# Editing a nanobody against holo-[acyl-carrier-protein] synthase

The target is holo-[acyl-carrier-protein] synthase from the PVC group.

Target sequence: MKGRGIRGIGIDLVENDRMEAVIERWGARFKDKVFSPAEQAYCDSKGFPAQHYAGRFAIKEAVTKALGTGMGPLVAWRDIEVERDENTGAPSVRLSPRVRRMIGSGEILVSLSHTRRYAVAQALWIAPASRQRGGSRN

Starting nanobody, numbered sequentially along the chain: EVQLVESGGGLVQPGGSLRLSCVGSGRTSFILYTGWYRQAPGQEPEFLARIVFDGSTNYADSVKGRFTISRDLAKSTVYLQMDYLKPEDTAVYYCNAFSLVEPGEAWGQGTQVTVSS

Predicted structure:
């Protein structure tokens, strides 16, 4: 983040048991609206799928808060795909082309933590690096 | 916390129309559904309509064909279009919402609808 400003921050907290109840009640109707097939495959492979669904949900909410849009016509649930770094296990997001256009060369950084009861996620929107051509600081 | 404010109620003649609005604010999260209920004095609350997060709708038989629920996600608003109103539609109308983040349902304060000559 050298020479780059923070454009926004978001945080979200989700109860794992509420996520479990929602998935039980609504099933594929809910899962398909919010999560990609890849995200579902990952979460469903875990011993407590609801915890991992809650984590991805919290990340998506936190991202929309960092962008200042909330979920809606500008940013939909499927515009944000949560990925896992193979080497570190750390979460990251892949943004749809339309959301990518909103932030240009900026970045979205995310972090996730959870307990038995809760998942909490944080997102930072990092501005593009300052331009060197014609810039005032170098 | 989700906060809900209803508006659009009033006095209307039989056969008339009104559009109620339910505006949400505060900490918004995934809203699983938003619905409308009404209560006349001395009566139990009556379910009218619900819009679910995937856009699907459910209606009570008593209002099916006359009432239409819809939403504008950009404005965080859910509408109840009420057509061909009858005197028996007179009641206080409440919206509610159920979200993933907050325990229980959030309720508005209600808006009065009176259908009278």
């Amino acid at each position: 983040m050298k020479g780059r400003g923070i454009r926004g921050i978001g945080i979200d907290l989700v109860e794992n048991d509420r996520m479990e109840a929602v998935i039980e009640r609504w099933g594929a109707r809910f899962k398909d609206k919010v999560f990609s097939p890849a995200e579902q495959a990952y979460c469903d492979s875990k011993g407590f799928p609801a915890q991992h669904y809650a984590g991805r949900f919290a990340i998506k909410e936190a991202v929309t808060k960092a962008l200042g849009t909330g979920m809606g016509p500008l940013v939909a649930w499927r515009d944000i795909e949560v990925e896992r770094d193979e080497n570190t296990g750390a979460p990251s997001v892949r943004l749809s082309p339309r959301v990518r256009r909103m932030i240009g060369s900026g970045e979205i950084l995310v972090s996730l933590s959870h307990t038995r009861r809760y998942a909490v996620a944080q997102a930072l929107w990092i501005a593009p690096a300052s331009r060197q051509r014609g810039g005032s600081r170098n | 916390e989700v906060q809900l404010v209803e508006s659009g109620g009033g006095l209307v003649q039989p056969g008339g129309s009104l559009r109620l609005s339910c505006v949400g604010s505060g900490r918004t999260s995934f809203i699983l559904y938003t619905g409308w209920y009404r209560q006349a004095p001395g009566q139990e609350p009556e379910f009218l309509a619900r819009i679910v997060f995937d856009g699907s709708t459910n209606y009570a038989d008593s209002v099916k064909g006359r009432f239409t629920i819809s939403r504008d996600l950009a404005k965080s608003t859910v509408y109840l279009q009420m057509d061909y109103l009858k005197p028996e539609d007179t009641a206080v109308y409440y919206c509610n919402a159920f979200s993933l983040v907050e325990p229980g349902e959030a309720w508005g304060q209600g808006t009065q609808v009176t259908v009278s000559s």

All structures and effects of edits described here are computed predictions, not measurements.

## Step 1: G55→D/S99→A

Q: Is the G55→D/S99→A variant a stronger binder than the starting design?

A: Yes, it is predicted to be stronger, and it becomes the running best. Binder position 55 in CDR2 has no stable target contact before or after. Position 99 in CDR3 keeps its backbone hydrogen bond to target R18. These contacts do not explain the gain, and neither edit can be credited alone.

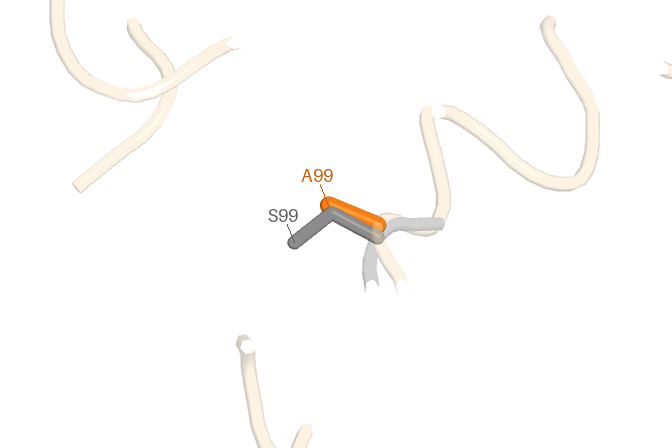
S99→A, with the old side chain gray and the new one orange; target residues, blue in other close-ups, are too distant to appear. Dashes in these pictures mark polar contacts in a single prediction; the text follows the consensus of the predictions, so the two can differ.

## Step 2: R27→W/S56→E

Q: What does R27→W/S56→E do to the interaction with the target?

A: It loosens the predicted interaction, so both edits are dropped. In CDR1, tryptophan removes a positive charge near target K65 but finds no lasting partner. In CDR2, glutamate turns a hydrogen bond with target R29 into a salt bridge. Both charge changes look helpful, but binder E102 now lies near the similarly charged target E15, and its backbone bond to target R18 passes to binder V101. The cause of the loss is unclear.

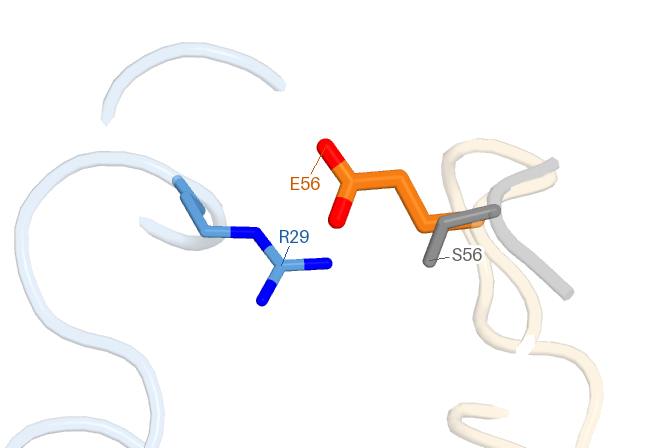
S56→E with target R29.

## Step 3: R27→I/L100→R

Q: How would R27→I/L100→R change the interaction with the target?

A: It would be expected to weaken it greatly, and the running best stands. Binder L100 in CDR3 nestles against target M19, V22, F30 and F57, whereas the variant cannot be placed reliably. Putting a charge into that hydrophobic patch is a plausible cause, though R27→I may contribute.

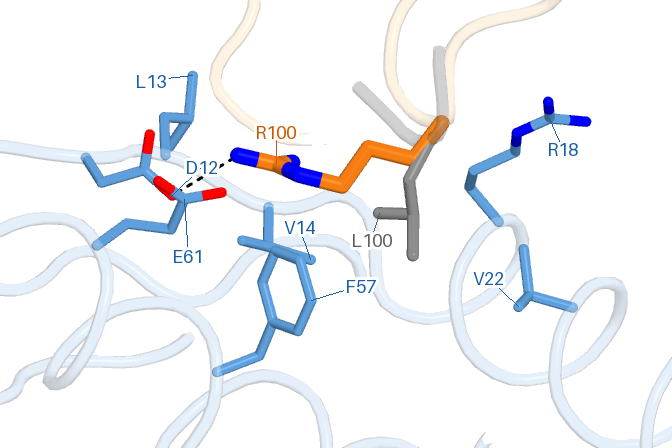
L100→R with target D12, L13, V14, R18, V22, F57 and E61.

## Step 4: V52→T/F98→Q

Q: Would V52→T/F98→Q disrupt binding to the target?

A: No, it enhances predicted binding, and both edits are kept. Threonine, similar in shape to valine, still rests against target W26, while binder position 98 only grazes target R18 in either form. Binder A99 loses its backbone bond to that arginine. Both edits add polarity, but the contacts offer no clear reason for the gain.

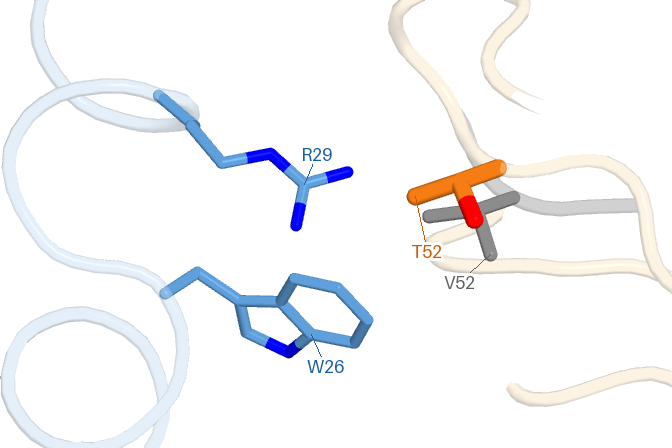
V52→T with target W26 and R29.

## Step 5: F30→Y

Q: Does F30→Y in the nanobody strengthen its binding to the target?

A: No, predicted binding gets much weaker, so phenylalanine stays. This CDR1 ring sits among target F30, K33, V34, F57 and W77. Of those, tyrosine keeps only F57, lying instead against target D12 and E61 and hydrogen-bonding to D12. Binder L100 also loses contact with target F30. The added hydroxyl probably suits the largely nonpolar pocket poorly, and new bonds from binder R27 to target D12 and L13 do not compensate.

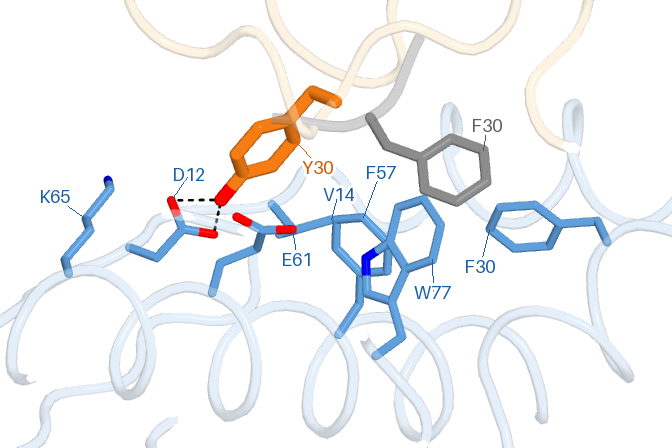
Binder F30→Y with target D12, V14, F30, F57, E61, K65 and W77.

## Step 6: L32→H/S56→Y

Q: Weaker or stronger: the binder with L32→H/S56→Y?

A: Much weaker in the prediction, and neither edit is kept. Beforehand, binder L32 touches target V22 and binder S56 hydrogen-bonds to target R29. Afterwards, no dependable binding arrangement emerges. Histidine may be too polar beside valine, or tyrosine too bulky in place of serine.

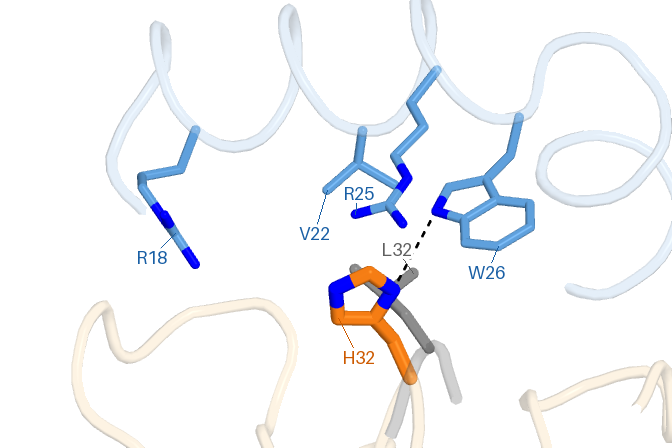
L32→H with target R18, V22, R25 and W26.

## Step 7: F53→Y

Q: Is the F53→Y variant a stronger binder than the running best?

A: No, it is modelled as far weaker and is set aside. Binder F53 in CDR2 fits against target W26, R29, F30 and K33, all helical residues. Adding just a hydroxyl leaves the binder's placement uncertain, suggesting that this site lacks room or a hydrogen-bond partner for it.

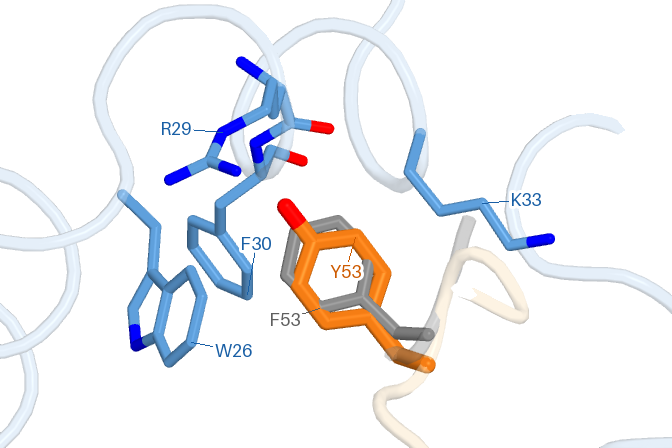
F53→Y with target W26, R29, F30 and K33.

## Step 8: Y33→W

Q: What does Y33→W do to the interaction with the target?

A: Nothing notable; the predicted interaction holds, and the running best keeps tyrosine. Either ring lies against target W26, and with tryptophan binder A99 regains its backbone bond to target R18. This CDR1 position appears to tolerate a larger aromatic without profiting from it.

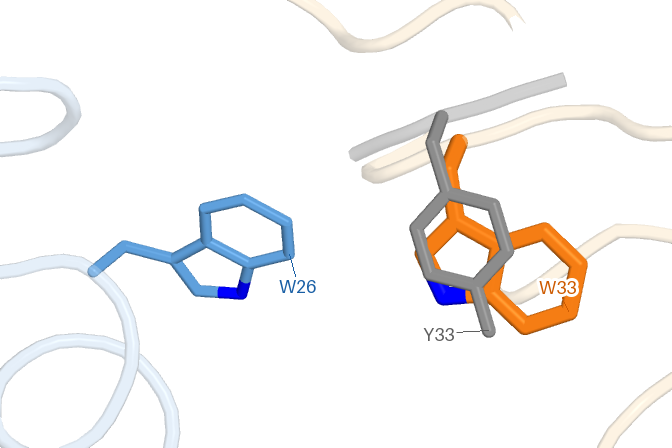
Y33→W with target W26.

## Step 9: L32→P/E102→T

Q: How would L32→P/E102→T change the interaction with the target?

A: It would sharply weaken the modelled interaction, so the pair is discarded. The binder shifts, moving its position 32 from target V22 to W77, and binder F30 loses target F30, V34 and F57. Binder position 102 gives up its backbone bond to target R18 for glancing contacts. Proline may distort CDR1, although its effect is not isolated.

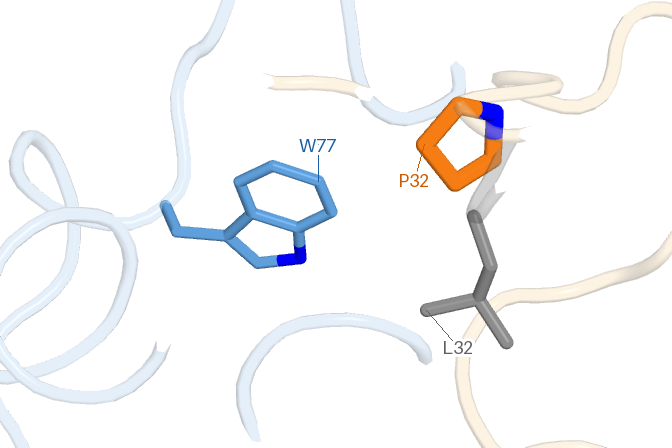
L32→P with target W77, the old binder overlaid on the new pose.

## Step 10: S29→T/E102→L

Q: Would S29→T/E102→L disrupt binding to the target?

A: Yes, predicted binding suffers, and the running best is unchanged. Binder S29 in CDR1 hydrogen-bonds to target E61, which threonine only brushes. Leucine at binder position 102 leans on target R18 but lacks the earlier backbone bond. Losing either hydrogen bond could account for the decline.

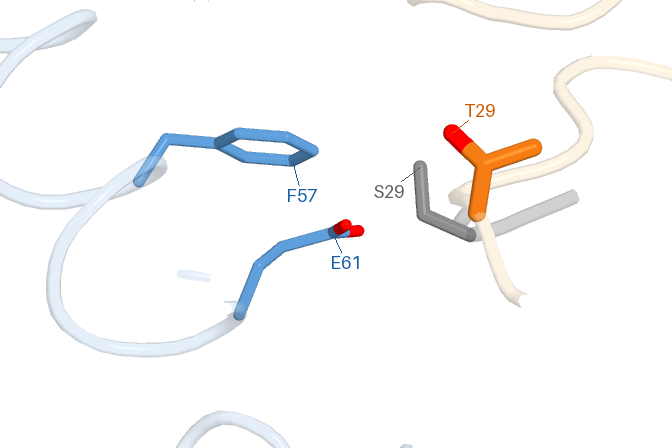
S29→T with target F57 and E61.

## Step 11: L32→Y/Y33→L

Q: Does L32→Y/Y33→L strengthen binding to the target?

A: No, computed binding gets far weaker, and both edits are dropped. The binder shifts, and its position 32 leaves target V22 for W77 and the backbone of M71. Binder position 33 loses target W26. As in step 9, binder F30 parts from target F30, V34 and F57, a loss that the new contacts apparently cannot offset.

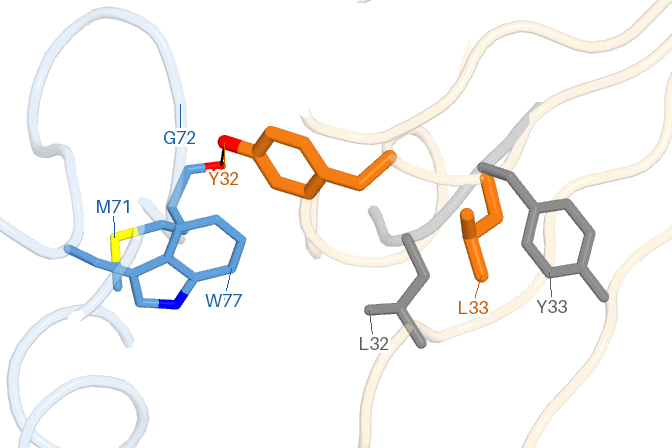
L32→Y/Y33→L with target M71, G72 and W77, the old binder overlaid on the new pose.

## Step 12: V101→Y

Q: Weaker or stronger: the binder with V101→Y?

A: Stronger, by prediction, and it becomes the running best. Valine at this CDR3 position hardly reaches target R18, whereas tyrosine lies against target D12 and F57 and hydrogen-bonds to D12. Further hydrogen bonds link binder R27, T52 and A99 to target L13, R29 and R18, respectively. Tyrosine probably suits this spot because it offers a ring to the aromatic neighbor and a hydroxyl to the acidic one.

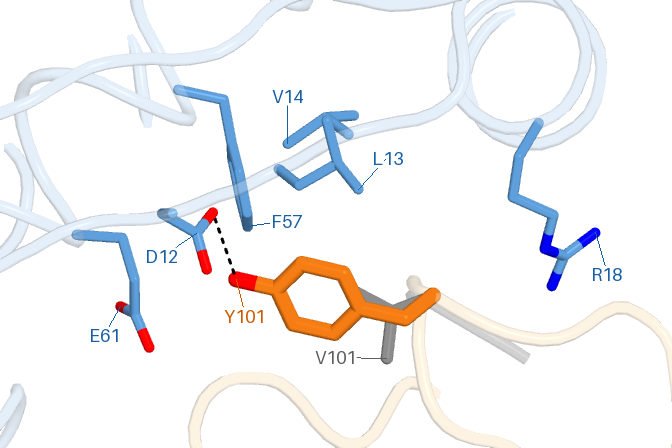
V101→Y with target D12, L13, V14, R18, F57 and E61.

## Step 13: T34→S

Q: Is the T34→S variant a stronger binder than the running best?

A: No, it is predicted to be equivalent, and threonine stays. Neither side chain at this CDR1 position consistently touches the target, which may be why removing a methyl group matters little.

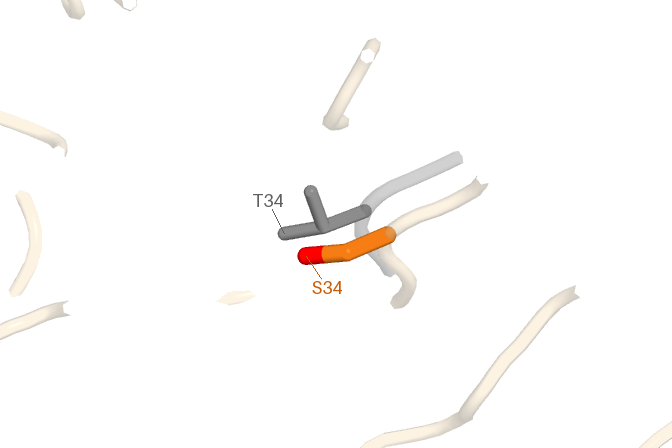
T34→S, with no target residue near enough to draw.

## Step 14: A99→S/E102→Q

Q: What does A99→S/E102→Q do to the interaction with the target?

A: Very little; the computed interaction holds, and the edits are not carried forward. Both binder positions keep their backbone bonds to target R18, which seem to require neither alanine at 99 nor a negative charge at 102.

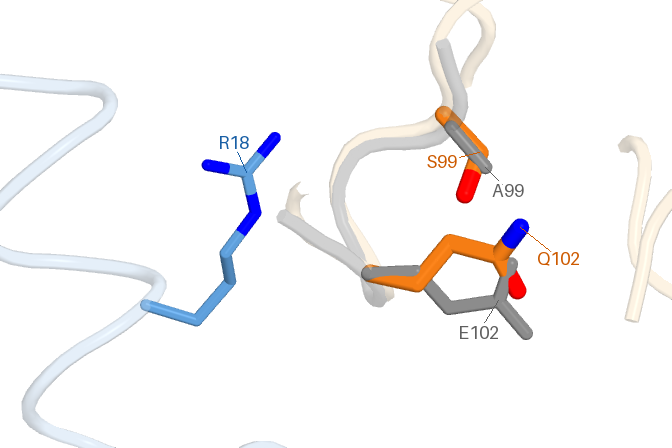
A99→S/E102→Q with target R18.

## Step 15: D54→S/E102→Q

Q: How would D54→S/E102→Q change the interaction with the target?

A: It would be expected to weaken it severely, so the running best stands. Binder D54 in CDR2 forms a salt bridge with target R29. The variant docks differently, with its S54 skimming target R18 and F57 and its Q102 holding no stable contact. Since E102→Q is tolerated in step 14, the lost salt bridge is the likelier cause, though D54→S is not tested alone.

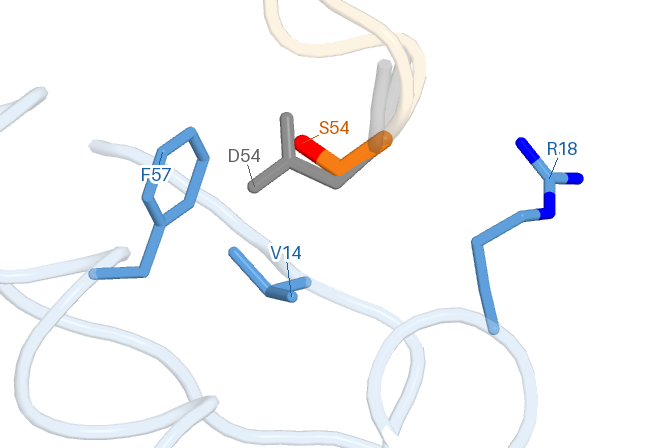
D54→S with target V14, R18 and F57, the old binder overlaid on the new pose.

## Step 16: S29→R

Q: Would S29→R disrupt binding to the target?

A: Yes, predicted binding weakens, and serine stays. Arginine replaces the hydrogen bond to target E61 with a salt bridge and also bonds to target T64, but it brings positive charge against target K65. That repulsion, or the extra bulk, may outweigh the new bonds.

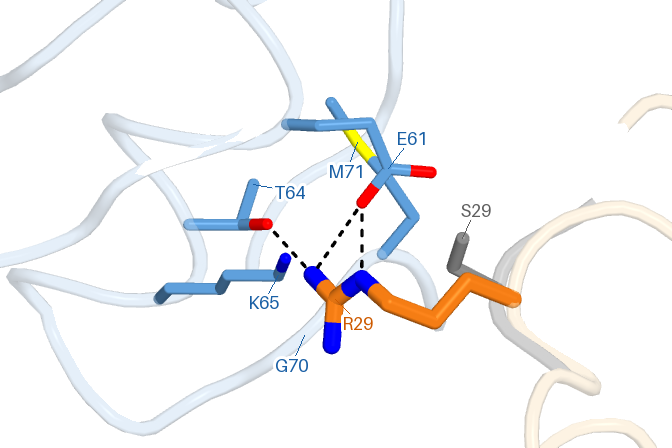
S29→R with target E61, T64, K65, G70 and M71.

## The design with V52→T/G55→D/F98→Q/S99→A/V101→Y

The overall best design comes from step 12, carries the edits of steps 1 and 4 as well, and is predicted to bind far more strongly than the start, with a confidently modelled interface.

Final sequence: EVQLVESGGGLVQPGGSLRLSCVGSGRTSFILYTGWYRQAPGQEPEFLARITFDDSTNYADSVKGRFTISRDLAKSTVYLQMDYLKPEDTAVYYCNAQALYEPGEAWGQGTQVTVSS

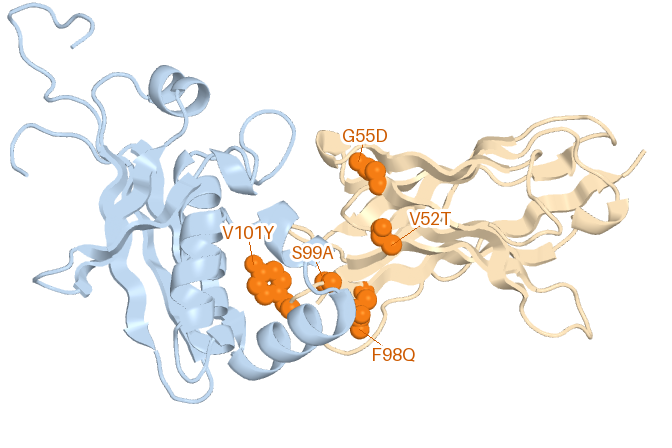
The whole final complex, with the target pale blue, the binder pale orange and the side chains that differ from the start as orange spheres.

## What this target wants from a binder

The predictions favor a hydrophobic center. Binder F30 meets target F30, V34, F57 and W77, binder F53 lies along the helix bearing target W26, and binder L100 covers target M19, V22, F30 and F57. Beside them, the favored designs keep leucine at 32 against target V22 and an aromatic, tyrosine or tryptophan, at 33 against target W26.

Around that center, they favor well-placed polar groups. Binder S29 bonds to target E61, while binder D54, supported by T52 and S56, holds target R29. The CDR3 backbone at 99, 100 and 102 engages target R18. Tyrosine at binder position 101, the only edit to improve predicted binding when tried alone, spans target D12 and F57.

The predictions argue against tyrosine at binder positions 30 and 53 and arginine at 29. Less directly, because the edits come in pairs, they discourage arginine at 100, replacing L32 and removing the acid at 54. A new salt bridge does not ensure better predicted binding, especially when like charges come together or existing packing is lost.